User: What is the target, and where does the binder sit?

Model: It is a caspase family p20 domain-containing protein from bdelloid rotifers, possibly just one domain of it. The site is a strand edge and the neighboring helical face. A 79-residue minibinder pairs its first strand with that edge and rests its helices alongside. All structures and outcomes here are computed, not measured.

User: The target sequence is: MATLSGSMSKMHRKVALVIANQSYSKRPLANSVNDANDLADALRIIGFEVTLGADCTHQEMANLIDDFADKIQDQDLVMFYFAGHGFQYKEQNYLLPVDADEKIKRETNIKFNSI

The starting binder is: LYITIERLYEDDPESEGDKLKIKVTVDVGEKEGEDSEEDIEEVKEEVRKLLKVFKKSAKRNKSEKLYEDIKEGFKDFLN

Backbone model:
Amino acid sequence: MATLSGSMSKMHRKVALVIANQSYSKRPLANSVNDANDLADALRIIGFEVTLGADCTHQEMANLIDDFADKIQDQDLVMFYFAGHGFQYKEQNYLLPVDADEKIKRETNIKFNSI
Amino acid sequence: LYITIERLYEDDPESEGDKLKIKVTVDVGEKEGEDSEEDIEEVKEEVRKLLKVFKKSAKRNKSEKLYEDIKEGFKDFLN
Repeated sequence: MATLSGSMSKMHRKVALVIANQSYSKRPLANSVNDANDLADALRIIGFEVTLGADCTHQEMANLIDDFADKIQDQDLVMFYFAGHGFQYKEQNYLLPVDADEKIKRETNIKFNSI
Repeated sequence: LYITIERLYEDDPESEGDKLKIKVTVDVGEKEGEDSEEDIEEVKEEVRKLLKVFKKSAKRNKSEKLYEDIKEGFKDFLN
């Protein structure tokens, strides 16, 4: 194995999941996807492996988050970015999928934790 | 180490439209076997690199508001 004993970098990889939702039917947002694309490009320039999801439904967000969590390794530098509608309830942040215009159907909201 | 950036748009009854909230969280995993101070300094350097690169592209792509929000969110971490 190529040894970086005492290693110049303690982290093996830099990985990011970038999710931006804007096309909500009830309350659309204007810039979330553009901003996310720009951020993803900057992250790639500095060496992050970036997965980008735009206007993600509940199932798409759950799949992206599960897949991202599965590939994380020890000592990875991990970044998660979300832009979209959301709220905080009982110390938990709830991130709304783009198909959450059915308001408070609880299970349409995703809490991002446990990575 | 985990970095979480959440830009949440919540309803704001005091103004027309949504209110933007940004939350930046840096989670330094467990310290066993990983000198967290060295890891933290590496992460700070990566954040500085991100801010430098993103500042340039944000001007060209009209994402300057996001840049300022992220810069402010990392302010305490970088100190």

Call the best design so far the template. In the first round, does the binder replacement G17Y tighten or loosen the modelled complex?

Model: Neither; the modelled complex is about the same. Binder G17, in the second strand, grazes target R27, while tyrosine finds no lasting partner. The template keeps glycine.

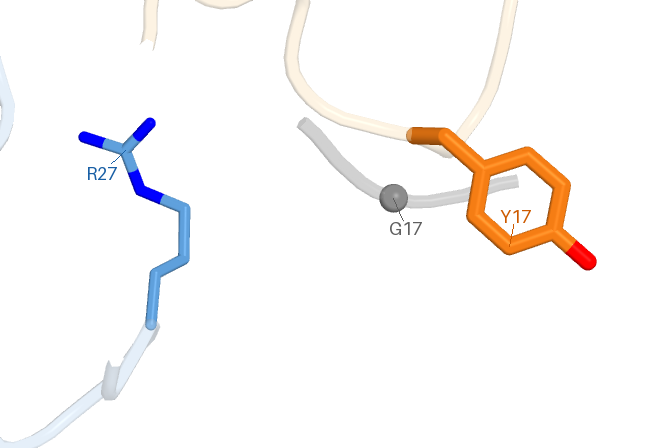
G17Y near target R27, with the old side chain gray, the new one orange and target residues blue. Dashes in these pictures mark polar contacts in a single prediction; the text follows the consensus of the predictions, so the two can differ.

User: How would S63Y change the interaction?

Model: It is predicted to weaken it, so serine stays. In a binder loop, S63 hydrogen-bonds to target N34, D35 and D38. Tyrosine only brushes target N31 and D35, and binder N61 and L66 lose contacts too. The ring is probably too bulky for this polar spot.

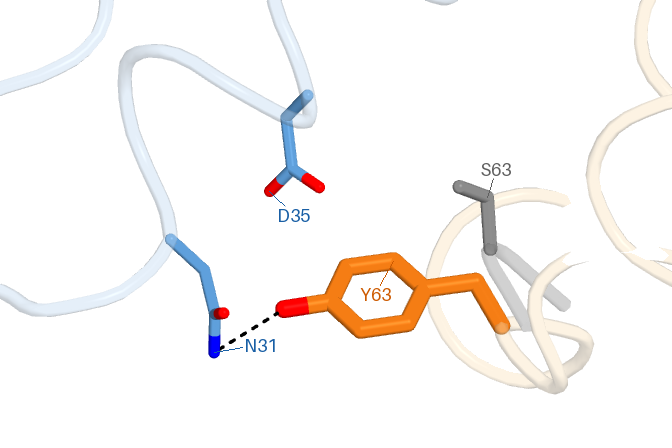
S63Y with target N31 and D35, the old binder overlaid on the new pose.

User: Evaluate L1M: better binder, worse binder, or equivalent?

Model: A better binder, as predicted, and the new template. At the start of the binder's first strand, leucine makes a backbone hydrogen bond with target V78. Methionine keeps it and also bonds to target D76, which suggests that it lets the strand pairing extend.

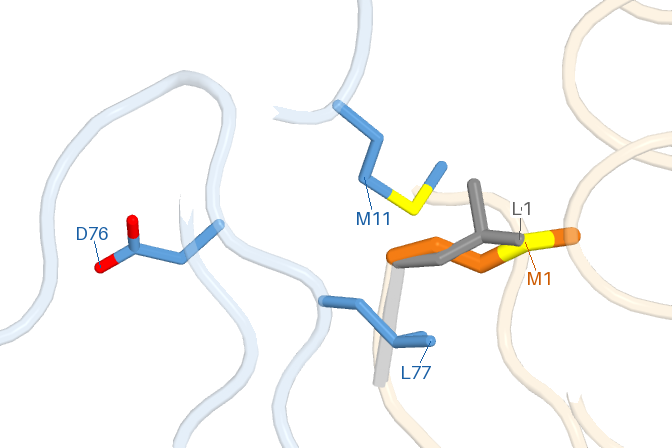
L1M with target M11, D76 and L77.

User: Does L66F tighten or loosen the complex?

Model: Neither, in the model. In the binder's second helix, leucine lies against target D35 and Y81, and phenylalanine also reaches target L39. Binder S57, N61 and S63 lose hydrogen bonds, however, perhaps cancelling the gain. Leucine stays.

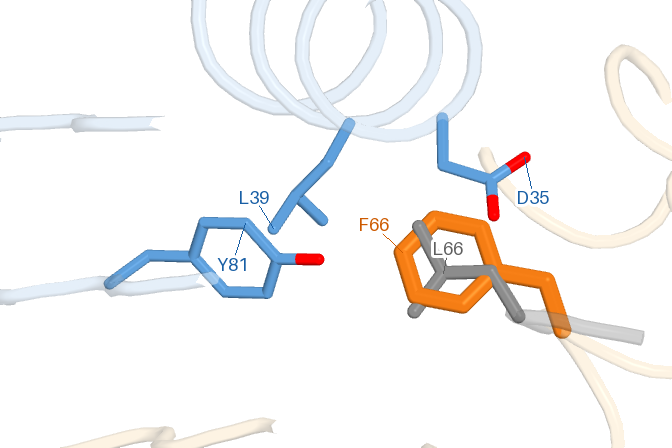
L66F with target D35, L39 and Y81.

User: How would I3W change the interaction?

Model: It would weaken it, by prediction. Binder I3 rests on target M79 and pairs with the backbone of target V78 and F80. Tryptophan keeps all that and adds target F48 and L77, but binder L50 and S63 lose contacts. The large ring may crowd the helices apart, and the template keeps isoleucine.

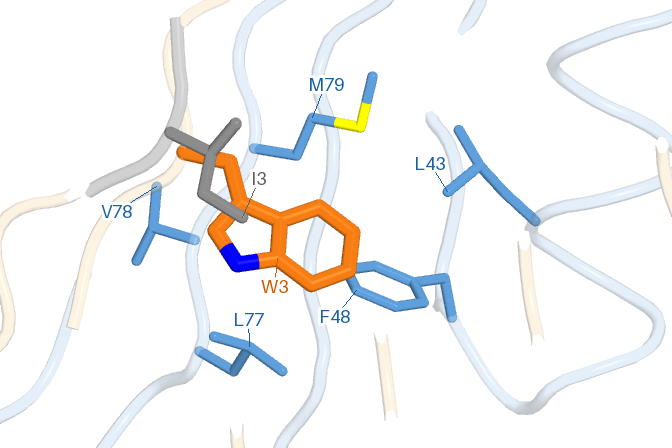
I3W with target F48, L77 and M79.

User: Is D11Y better, worse or equivalent?

Model: Better in the model, and it joins the template. Binder D11, in the first strand, forms a salt bridge with target R27. Tyrosine gives up the bridge but still lies against the arginine, whose flat, charged end may suit an aromatic ring.

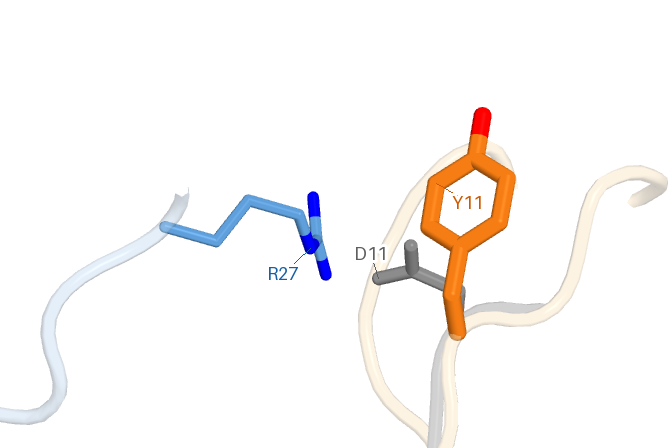
D11Y with target R27.

User: Does D35N, in a binder loop, tighten or loosen the complex?

Model: Neither; predicted binding is about the same. Aspartate only skims target K10 and asparagine has no stable contact, so there seems little to lose. The template is unchanged.

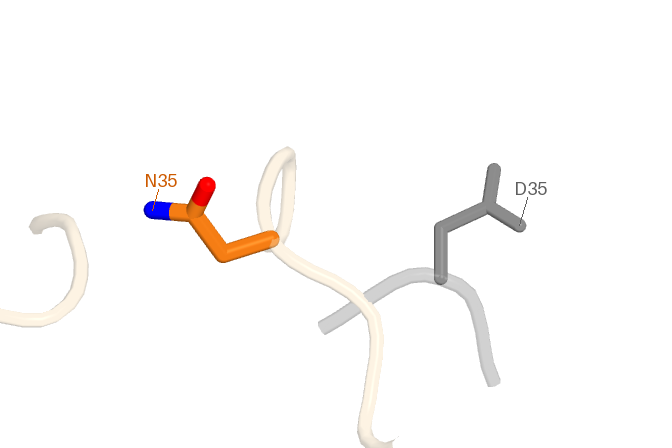
D35N, with the old binder overlaid on the new pose and no target residue near enough to draw.

User: How would I3N with E6K change the interaction?

Model: They are predicted to weaken it greatly, and neither is kept. Binder position 3 loses target V78, M79 and F80, and position 6 loses its hydrogen bond to target N93. The pose shifts: first-strand pairing is lost, and binder L20, K21 and I22 meet the target instead. Losing a hydrophobic anchor, reversing a charge, or both could be responsible.

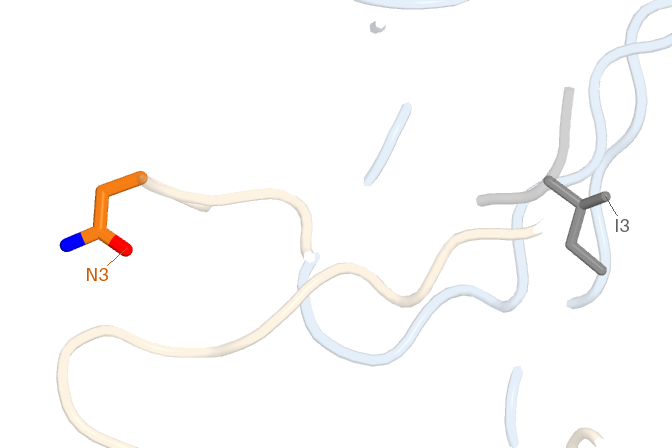
I3N, with the old binder overlaid on the new pose and no target residue near enough to draw.

User: Evaluate T4M: better, worse or equivalent?

Model: Equivalent, as computed. In the binder's first strand, threonine lightly touches target F80, whereas methionine settles against target F80 and F112. The added hydrophobic contact brings no clear benefit, so threonine stays.

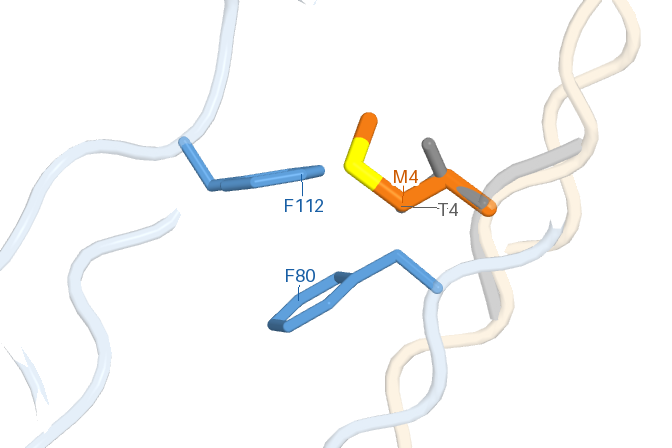
T4M with target F80 and F112.

User: Do M1Y and K49N together tighten or loosen the complex?

Model: They loosen the modelled complex greatly, and both are dropped. Binder Y1 keeps the backbone bond to target V78 but loses the one to D76. In the binder's first helix, N49 removes a positive charge near target K14 and touches target I46. These modest changes don't explain so large a loss, and neither replacement can be blamed alone.

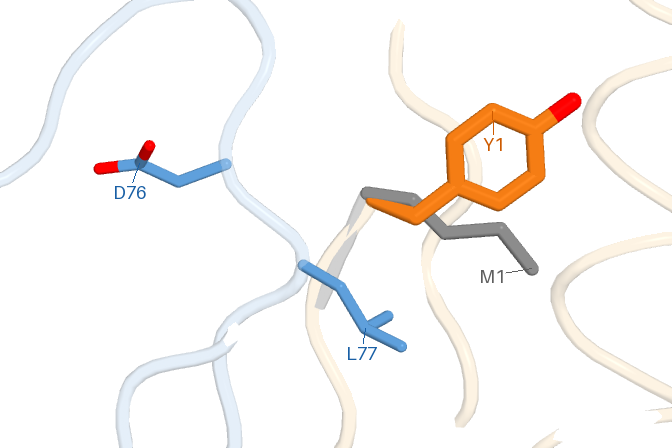
M1Y with target D76 and L77.

User: How would D35F with K49F change the interaction?

Model: They are predicted to strengthen it, and both enter the template. Binder position 35 goes from skimming target K10 to nestling against target H12, Q75 and L77. Binder F49 trades the like-charge approach to target K14 for contact with target A42 and I46, and some first-strand contacts rearrange. Added burial and reduced repulsion are plausible reasons, but this round doesn't separate the replacements.

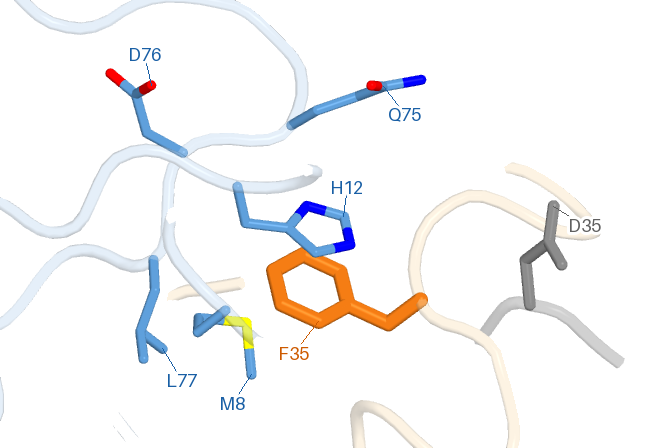
D35F with target H12, Q75 and L77, the old binder overlaid on the new pose.

User: Is D18E with F35V better, worse or equivalent?

Model: Worse, by prediction, so the template stands. In the binder's second strand, E18 retains the salt bridge to target R27 and adds contact with target H85. Binder V35 loses the ring's hold on target H12, Q75 and L77. Valine may be too short, though D18E could also contribute.

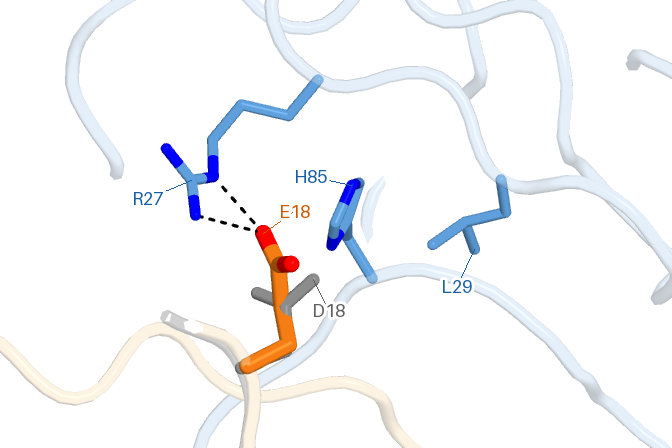
D18E with target R27, L29 and H85.

User: Does V43M tighten or loosen the complex?

Model: Neither, in the model. Both side chains reach target L77 from the binder's first helix, apparently doing the same job. A new salt bridge from binder E42 to target K14 brings no clear gain, and valine stays.

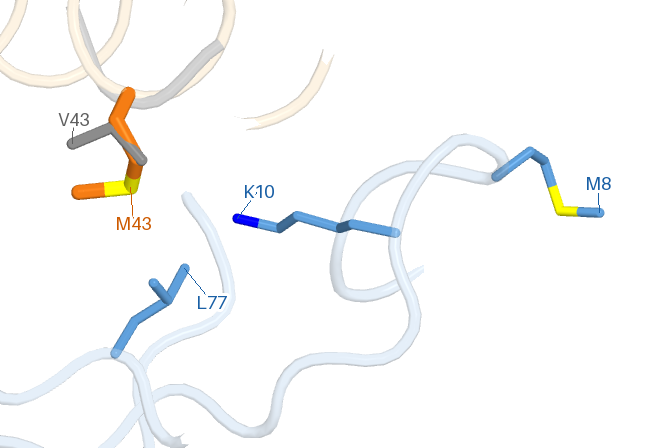
V43M with target M8, K10 and L77.

User: How would F35D with E46V change the interaction?

Model: They likely wouldn't change it, according to the prediction. Binder D35 leaves the ring's patch and only brushes target G6, S7 and S9. In the binder's first helix, V46 loses the salt bridge to target K14, keeps target I46 and adds F48, while binder E42 takes over the bridge. Either the effects offset each other or the ring is dispensable. Neither replacement is kept.

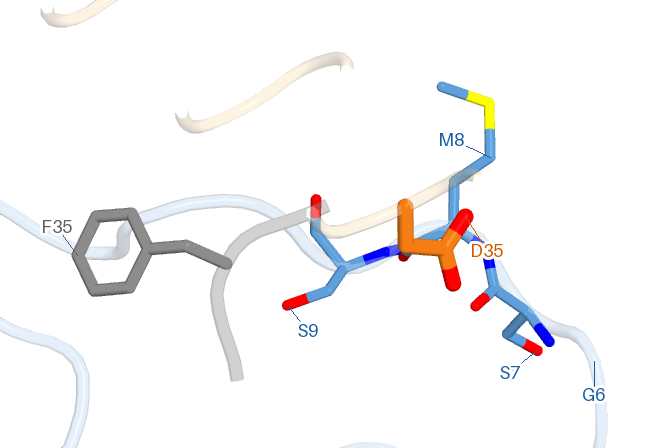
F35D with target G6, S7, M8 and S9, the old binder overlaid on the new pose.

User: Evaluate I3L with E42M: better, worse or equivalent?

Model: Equivalent in the model, leaving the template as it is. Binder L3 preserves the backbone pairing and touches target L77, consistent with a similarly sized hydrophobic residue fitting here. In the binder's first helix, M42 loses glutamate's contact with target L4.

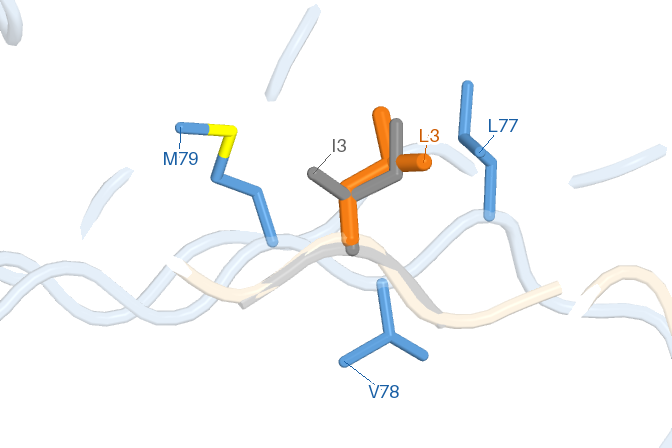
I3L with target L77, V78 and M79.

User: Does E46W tighten or loosen the complex?

Model: Neither; predicted binding holds about level. Binder W46 gives up the salt bridge to target K14, spreads over target L4, M8, K14, I46 and L77, and hydrogen-bonds to the backbone of target L4. The broader contact may only repay the lost charge pair, and glutamate stays.

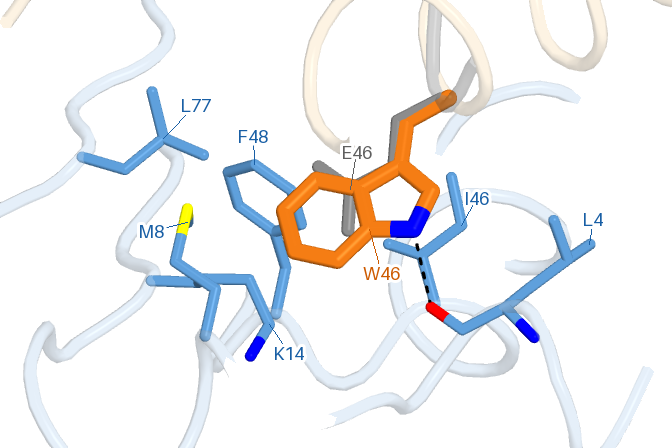
E46W with target L4, M8, K14, I46 and L77.

User: Which design ranks best overall?

Model: The one carrying L1M, D11Y, D35F and K49F, which is predicted to bind far better than the start, with a confidently modelled interface.

Its sequence is: MYITIERLYEYDPESEGDKLKIKVTVDVGEKEGEFSEEDIEEVKEEVRFLLKVFKKSAKRNKSEKLYEDIKEGFKDFLN

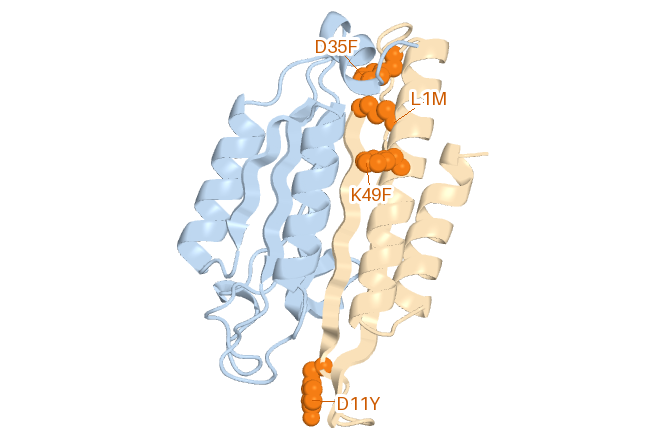
The whole final complex, with the target pale blue, the binder pale orange and side chains that differ from the start as orange spheres.

User: What does this target want from a binder?

Model: The predictions favor a first strand paired along the target backbone from D76 to G86. On that binder strand they favor methionine at 1, a medium-sized hydrophobic residue at 3 and tyrosine at 11, against target R27. Binder R7 and D18 make salt bridges to target D35 and R27, respectively.

Beyond the strand, they favor phenylalanines at binder 35 and 49, taken as a pair. Binder F49, L50 and F54 cover the hydrophobic face of the target helix, while polar residues meet target D35 and D38. In the best design, binder K56, R60 and N61 supply those polar bonds in place of S63.

The predictions argue against tryptophan at binder 3, tyrosine at 63, and the pairs I3N with E6K, M1Y with K49N, and D18E with F35V. Larger side chains at binder 4, 43, 46 and 66 are tolerated, but extra contact alone doesn't ensure tighter predicted binding.